User: The target is the bacterial protein YlxP: MKITTLKIELFIKESQSLKDKRRVIKSLIDRIKNRYNVSIAEVGDNDSYKKSTIGLALVSNDVKFNDRQAKEILDFIYANPFVIIVKSETEIW

The starting design is a 64-residue minibinder: MNPEALRAFQAAFDSMIEQLERRGGSDEDYDDVFDFLEDEFADELPDFFESEEGRRLRRRRRSQ

Modelled complex:
């Protein structure tokens, strides 16, 4: 069993309230869940309207498969016009 | 000055600015990103943002 985790810090463009951020982050998380077999949630900066930290976990029998999925998810996030990736961290368990 | 922190800052700055330029970010977005990064790195780069290099970077809205 191979587990890859990804932790992503996001800056929320043009957010003026927690409601604005929550709308953006919920939409992003839901889209990722619909496209990828992943466990995902906001895991930090819940009280900030400008920043969010997202954590996700990929499980399979193949590290290379998990790495490809992680890259696709990062590319999907990069394409979102409402967020900017501050940094990301990948770990293999 | 912490060279590892400076490299991390520069990498984040370059990446965030590239993302803004791809989307047509405003001057306000650029200022918000710079302010955000200054706050994130204030403890690790205490003198950089007051240095000539830091001031030049703040004055440039876009790299060339």
């Amino acid at each position: 069993m191979k587990i890859t985790t990804l932790k992503i810090e996001l800056f929320i463009k043009e957010s003026q309230s927690l409601k604005d951020k929550r709308r953006v982050i919920k939409s992003l998380i839901d889209r990722i869940k619909n496209r990828y077999n992943v466990s995902i949630a906001e895991v930090g900066d819940n009280d900030s309207y400008k920043k969010s930290t997202i954590g996700l976990a990929l499980v399979s029998n193949d590290v290379k498969f998990n790495d490809r999925q992680a890259k696709e998810i990062l590319d999907f996030i990069y394409a979102n016009p409402f967020v900017i990736i501050v940094k990301s961290e990948t770990e293999i368990w | 000055m912490n060279p590892e922190a400076l490299r991390a800052f520069q990498a984040a700055f370059d990446s965030m600015i590239e993302q803004l330029e791809r989307r047509g970010g405003s001057d306000e977005d650029y200022d918000d990103v710079f302010d955000f990064l200054e706050d994130e790195f204030a403890d690790e780069l205490p003198d950089f943002f007051e240095s000539e290099e830091g001031r030049r970077l703040r004055r440039r809205r876009r790299s060339q």

Where does it sit?

Advisor: Every structure and binding outcome here is computed, with nothing measured experimentally. The site includes target strand residues F11, K51 and I84 to V86, helix residue Y78, and loops carrying K13, E14, N80 and P81. The binder faces it with M16, Q19, L20 and R23 from helix 1, and D29, V33, F36 and E40 from helix 2.

User: What is the expected outcome of V33A+F34W?

Advisor: Probably diminished binding, so the start remains the working design. In helix 2, V33 rests against target F11, while F34 makes no lasting contact. The variant cannot be placed reliably. Alanine may cover F11 too poorly, or tryptophan may disturb the binder's fold.

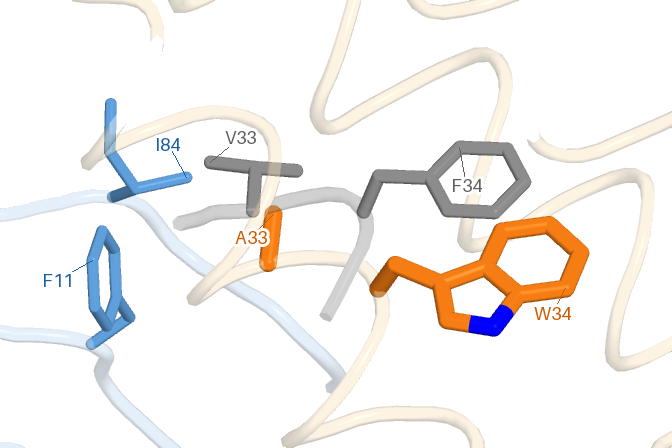
V33A+F34W is shown near target F11 and I84, with old side chains gray, new ones orange and target residues blue. These views use one predicted model apiece and draw its polar contacts as dashes; some don't hold up in repeat predictions, and the text doesn't count them.

User: Characterise the outcome of A12S+D32E.

Advisor: Improved binding is predicted, and this becomes the working design. In helix 1, A12 only grazes target V86, whereas serine hydrogen-bonds to its backbone. In helix 2, D32 skims target F11 and K50, whereas glutamate lies against F11, hydrogen-bonds to the E14 backbone and forms a salt bridge with K50. The added hydroxyl and longer reach may both help, although binder L20 loses contact with target K13.

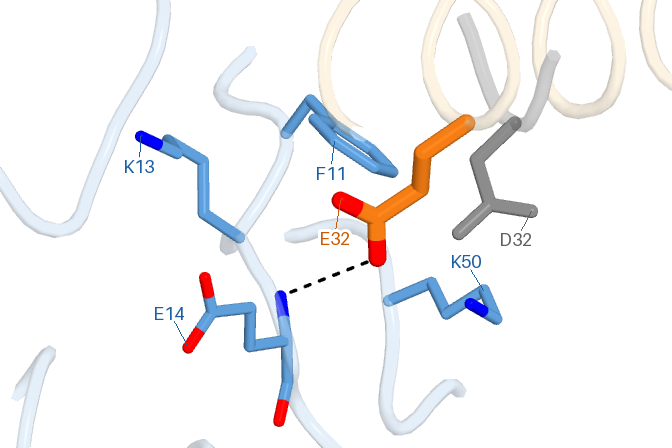
D32E is shown with target F11, K13, E14 and K50.

User: How would R23N+E32N change engagement with the target?

Advisor: It weakens predicted engagement. R23 hydrogen-bonds to the target backbone at N80, P81 and V83, a stretch asparagine hardly reaches. N32 still meets target F11 but loses the E14 and K50 links. Both replacements may be too short. Binder S12 also loses its hydrogen bond, and D29 trades its salt bridge for other contacts.

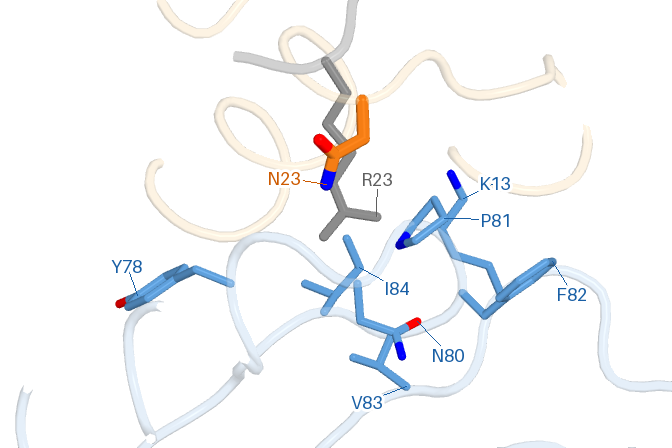
R23N is shown with target K13, Y78 and N80 to I84.

User: Would F13Y+E38R be preferred over the working design?

Advisor: Yes, it is predicted to bind better, and both swaps carry forward. Neither binder position, 13 in helix 1 or 38 in helix 2, touches the target consistently before or after, so the contacts do not explain the gain.

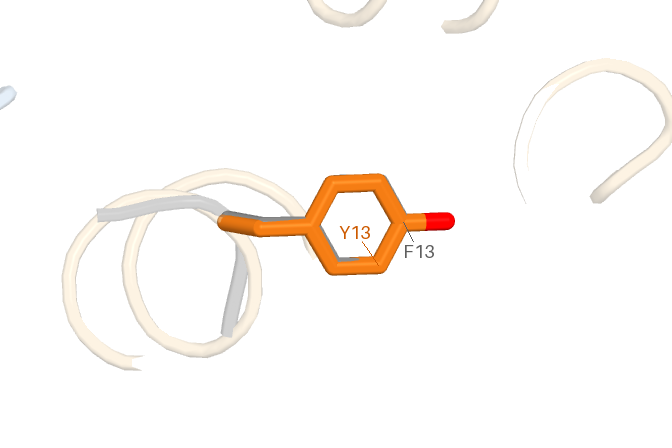
F13Y is shown with no target residue close enough to draw.

User: How's binding affected by Q19L+E32Q?

Advisor: Very negatively, in the prediction. Q19 lies against target Y78, I84 and I85 and hydrogen-bonds to the I85 backbone, which a leucine side chain cannot do. Q32 keeps glutamate's length but removes the charge beside target F11 and E14. No dependable binding arrangement emerges, so either explanation is tentative.

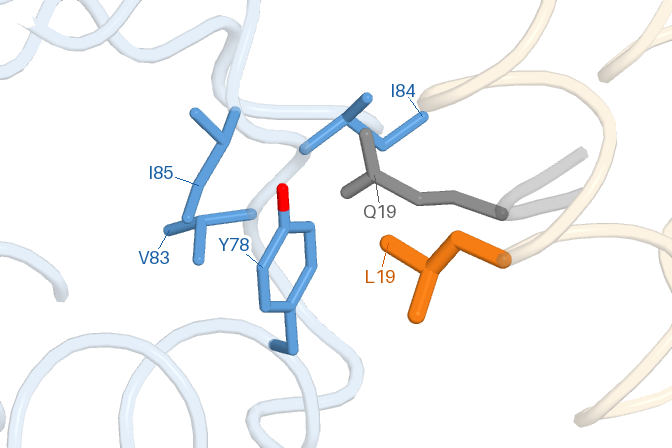
Q19L is shown with target Y78, V83, I84 and I85.

User: What would you expect from R23K+E32K?

Advisor: Expect weaker binding. K23 keeps arginine's hydrogen bonds to the target backbone at N80 and V83. K32 stays against target F11 but exchanges the E14 backbone bond for a salt bridge with that residue. The new charge pair may be a poor substitute, though lysine at 23 could also contribute.

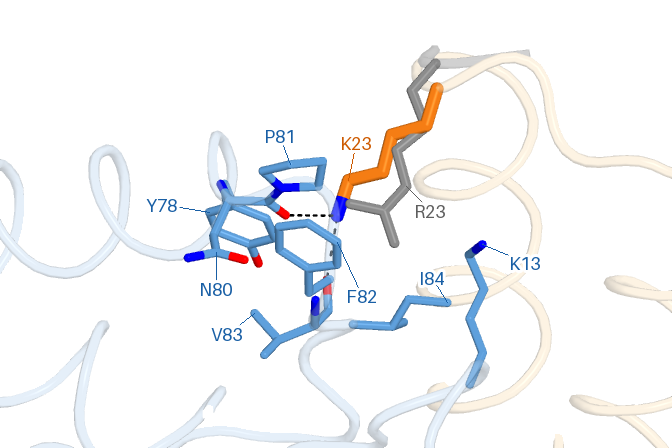
R23K is shown with target K13, Y78 and N80 to I84.

User: What is the expected outcome of Y13F+R38K?

Advisor: Probably diminished binding. The swaps remove a hydroxyl and exchange one positive side chain for another, at binder positions that stay off the target. Elsewhere, V33 gains contact with target F11 and R23 no longer sits near target K13, neither of which explains the decline.

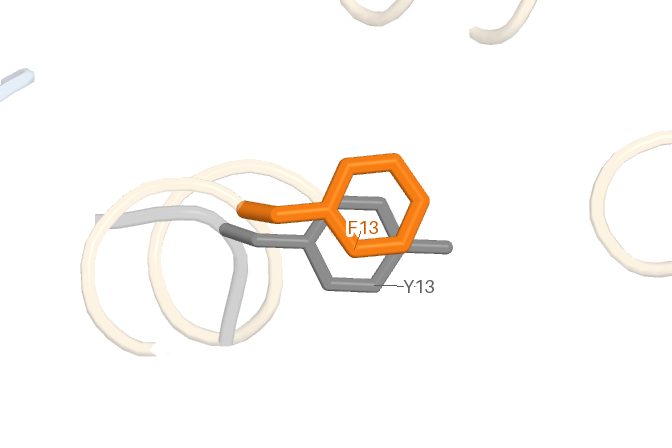
Y13F is shown with no target residue in drawing range.

User: Characterise the outcome of L20Y+E40S.

Advisor: Severely impaired binding is predicted. L20 sits against target I84, and E40 forms a salt bridge with target K51. The variant's placement is uncertain, but tyrosine may crowd the leucine's space, and serine cannot supply the charge pair.

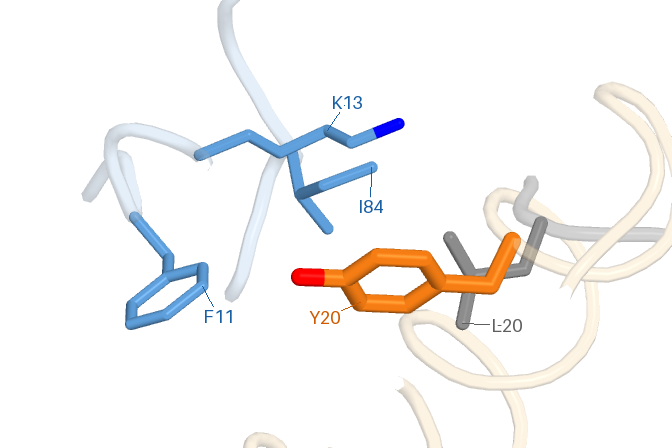
L20Y is shown with target F11, K13 and I84.

User: How would V33E+F36W change engagement?

Advisor: It greatly weakens modelled engagement. V33 brushes target I84, while F36 nestles against target F11, K51 and V86. The variant has no trustworthy fit. A charge beside this hydrophobic patch could be costly, and the larger ring may add strain.

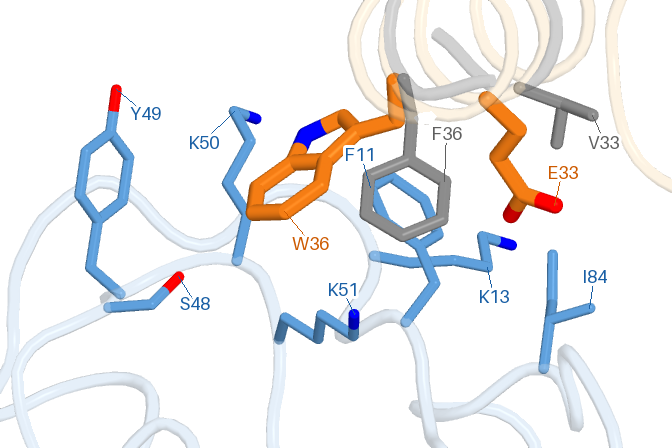
V33E+F36W is laid onto the earlier design's pose, with target F11, K13, S48 to K51 and I84.

User: Would R23N+E32T be preferred over the working design?

Advisor: No, the working design is predicted to bind far better. Its R23 reaches the target backbone at N80 and V83, and its E32 does so at E14. The variant cannot be positioned with confidence, plausibly because shorter side chains fail to span those gaps.

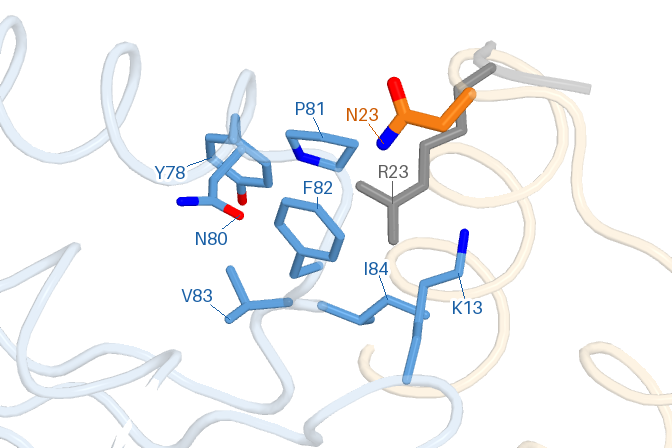
R23N is shown beside target K13, Y78 and N80 to I84.

User: How's binding affected by M16F+Q19A?

Advisor: Very negatively, as computed. Flexible M16 touches target F11, I84 and V86, whereas the rigid ring misses I84. Alanine gives up Q19's close packing and its bond to the target I85 backbone. Binder S12 and L20 also lose their holds on target V86 and I84, suggesting that helix 1 loosens from the strand.

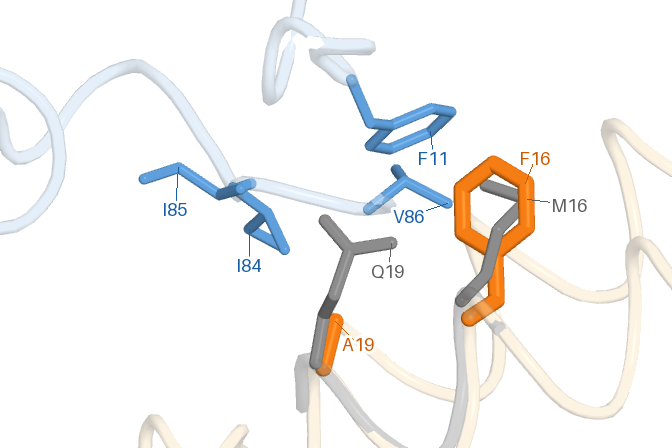
M16F+Q19A is shown with the old binder laid onto the new pose, beside target F11 and I84 to V86.

User: What would you expect from L20W+D29T?

Advisor: Expect much weaker binding. L20 contacts target I84, and D29 pairs with target K13. No reliable complex is predicted for the variant. Tryptophan may be too bulky at 20, as tyrosine may be, while threonine removes the charge at 29.

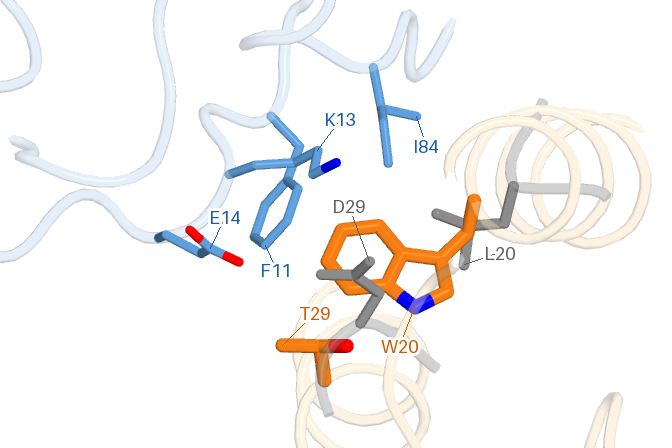
L20W+D29T is shown with target F11, K13, E14 and I84.

User: What is the expected outcome of D29S+E32A?

Advisor: Probably greatly diminished binding. S29 loses the salt bridge to target K13, and A32 keeps contact with target F11 but loses the E14 backbone bond. These polar links together seem to outweigh any relief from removing D29's negative charge near target E14.

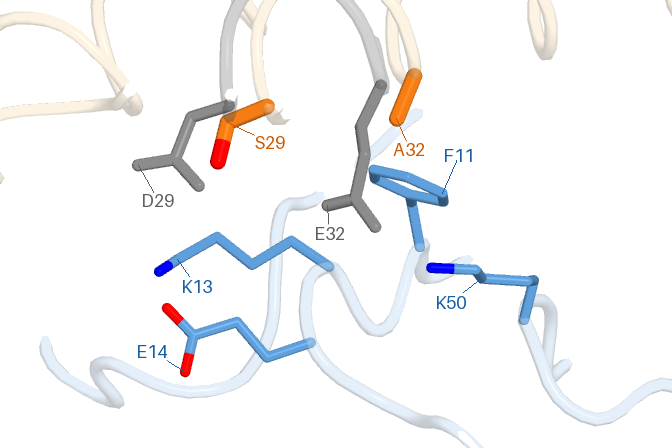
D29S+E32A is shown with target F11, K13, E14 and K50.

User: Characterise the outcome of E32V+F36W.

Advisor: Impaired binding is predicted. W36 meets target F11, K51 and V86, just as phenylalanine does. V32 touches target F11 but cannot hydrogen-bond to E14. Binder L20, D29 and V33 all gain packing, apparently too little to offset the lost bond or any cost of the bigger ring.

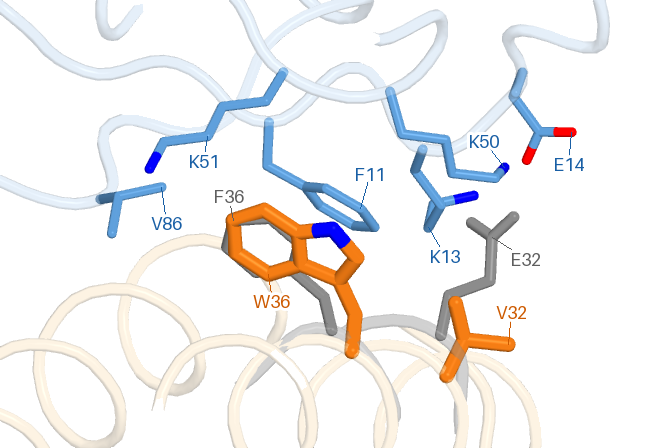
E32V+F36W is shown with target F11, K13, E14, K50, K51 and V86.

User: How would S15T+E18A change engagement?

Advisor: It strengthens predicted engagement, and both helix 1 swaps join the working design. S15 grazes target I85, and threonine extends that light contact to Y78 and V86. Position 18 has no steady partner either way. Threonine's methyl may fill out the rim, or alanine may stabilise the helix, but the contacts settle neither idea.

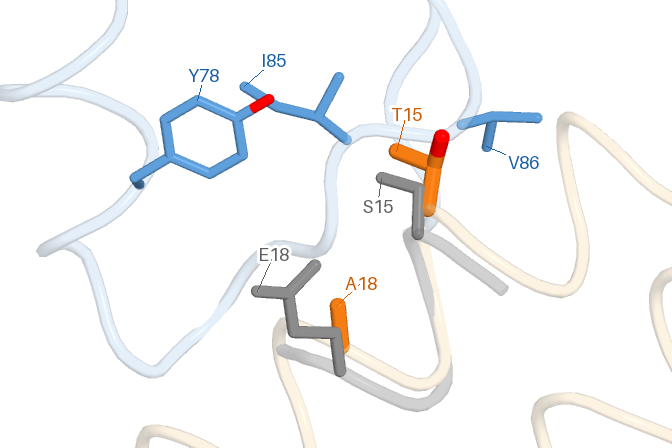
S15T+E18A is shown with target Y78, I85 and V86.

User: Would Y30F+D39E be preferred over the working design?

Advisor: No, the working design is expected to bind better. These helix 2 swaps remove a hydroxyl and lengthen an acidic side chain. Neither position engages the target before or after, leaving the loss unexplained.

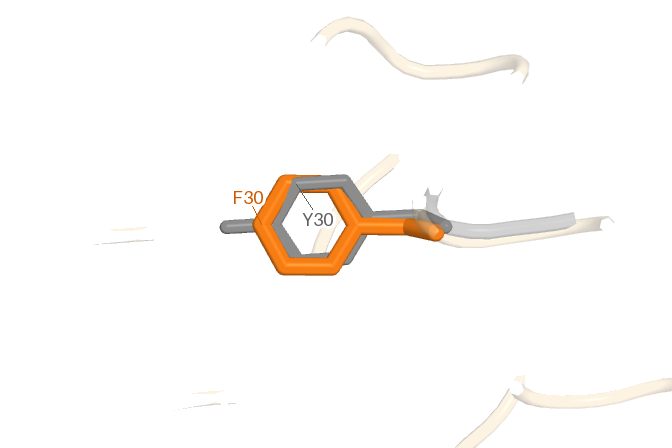
Y30F is shown with no target residue near enough to draw.

User: How's binding affected by R23N+E32T on this working design?

Advisor: Negatively, according to the prediction. This time the pair yields a complex to inspect. N23 keeps a hydrogen bond to the target Y78 backbone but loses arginine's bonds to N80 and V83. T32 retains target F11 and loses the E14 bond. Both changes fit a need for reach.

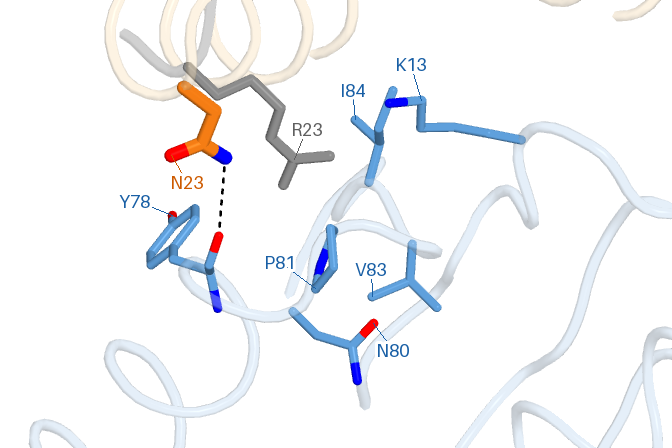
R23N is shown with target K13, Y78, N80, P81, V83 and I84.

User: What would you expect from Y30F+D43R?

Advisor: Expect weaker binding. Neither helix 2 position makes persistent target contact with the old or new residue, so the interface offers no explanation. Both variants containing Y30F fare worse, which hints at a role for the hydroxyl without isolating it.

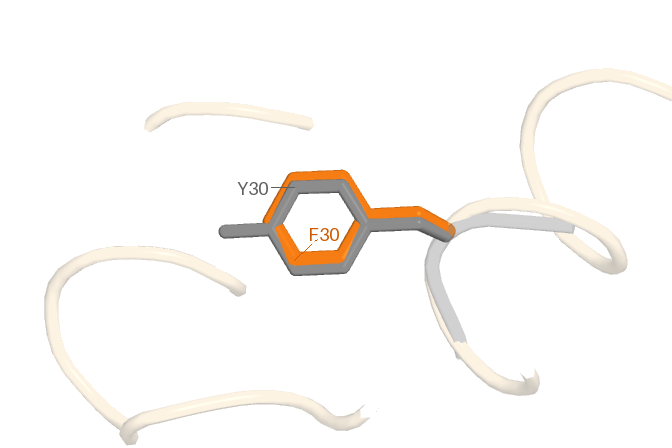
Y30F is shown without target residues, none being close enough.

User: Which design comes out best overall?

Advisor: The one carrying A12S+F13Y+S15T+E18A+D32E+E38R, which has a confidently modelled interface and is predicted to bind far better than the start.

Its sequence is: MNPEALRAFQASYDTMIAQLERRGGSDEDYDEVFDFLRDEFADELPDFFESEEGRRLRRRRRSQ

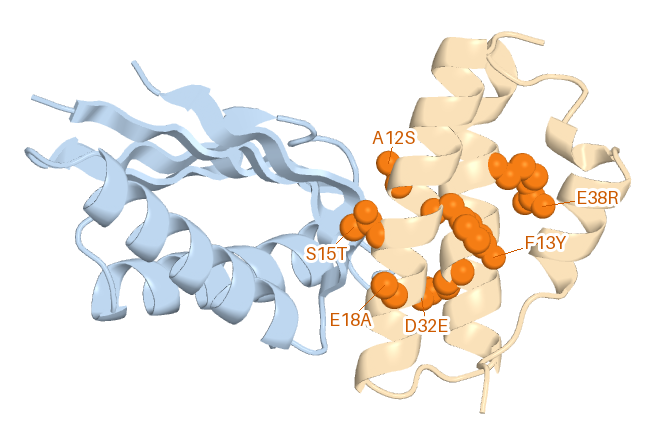
The final complex shows the target in pale blue, the binder in pale orange and side chains changed from the start as orange spheres.

User: What does this target want from a binder?

Advisor: The predictions favor a hydrophobic centre surrounded by hydrogen bonds to the target's backbone. Binder M16, L20 and F36 cover the patch formed by target F11, I84 and V86. Around them, the favored side chains are a small hydroxyl at 12 for target V86, glutamine at 19 for I85, long arginine at 23 for Y78, N80 and V83, and glutamate at 32 for E14. Acidic residues at 29 and 40 pair with target K13 and K51. Binder Y13, T15, A18 and R38 accompany predicted gains for less clear reasons.

The predictions disfavor shortening 23 and 32, losing the amide at 19, removing the acids at 29, 32 or 40, placing larger aromatic side chains at 16, 20 or 36, and shrinking or charging 33. Because the swaps come in pairs, each single-position preference remains an inference.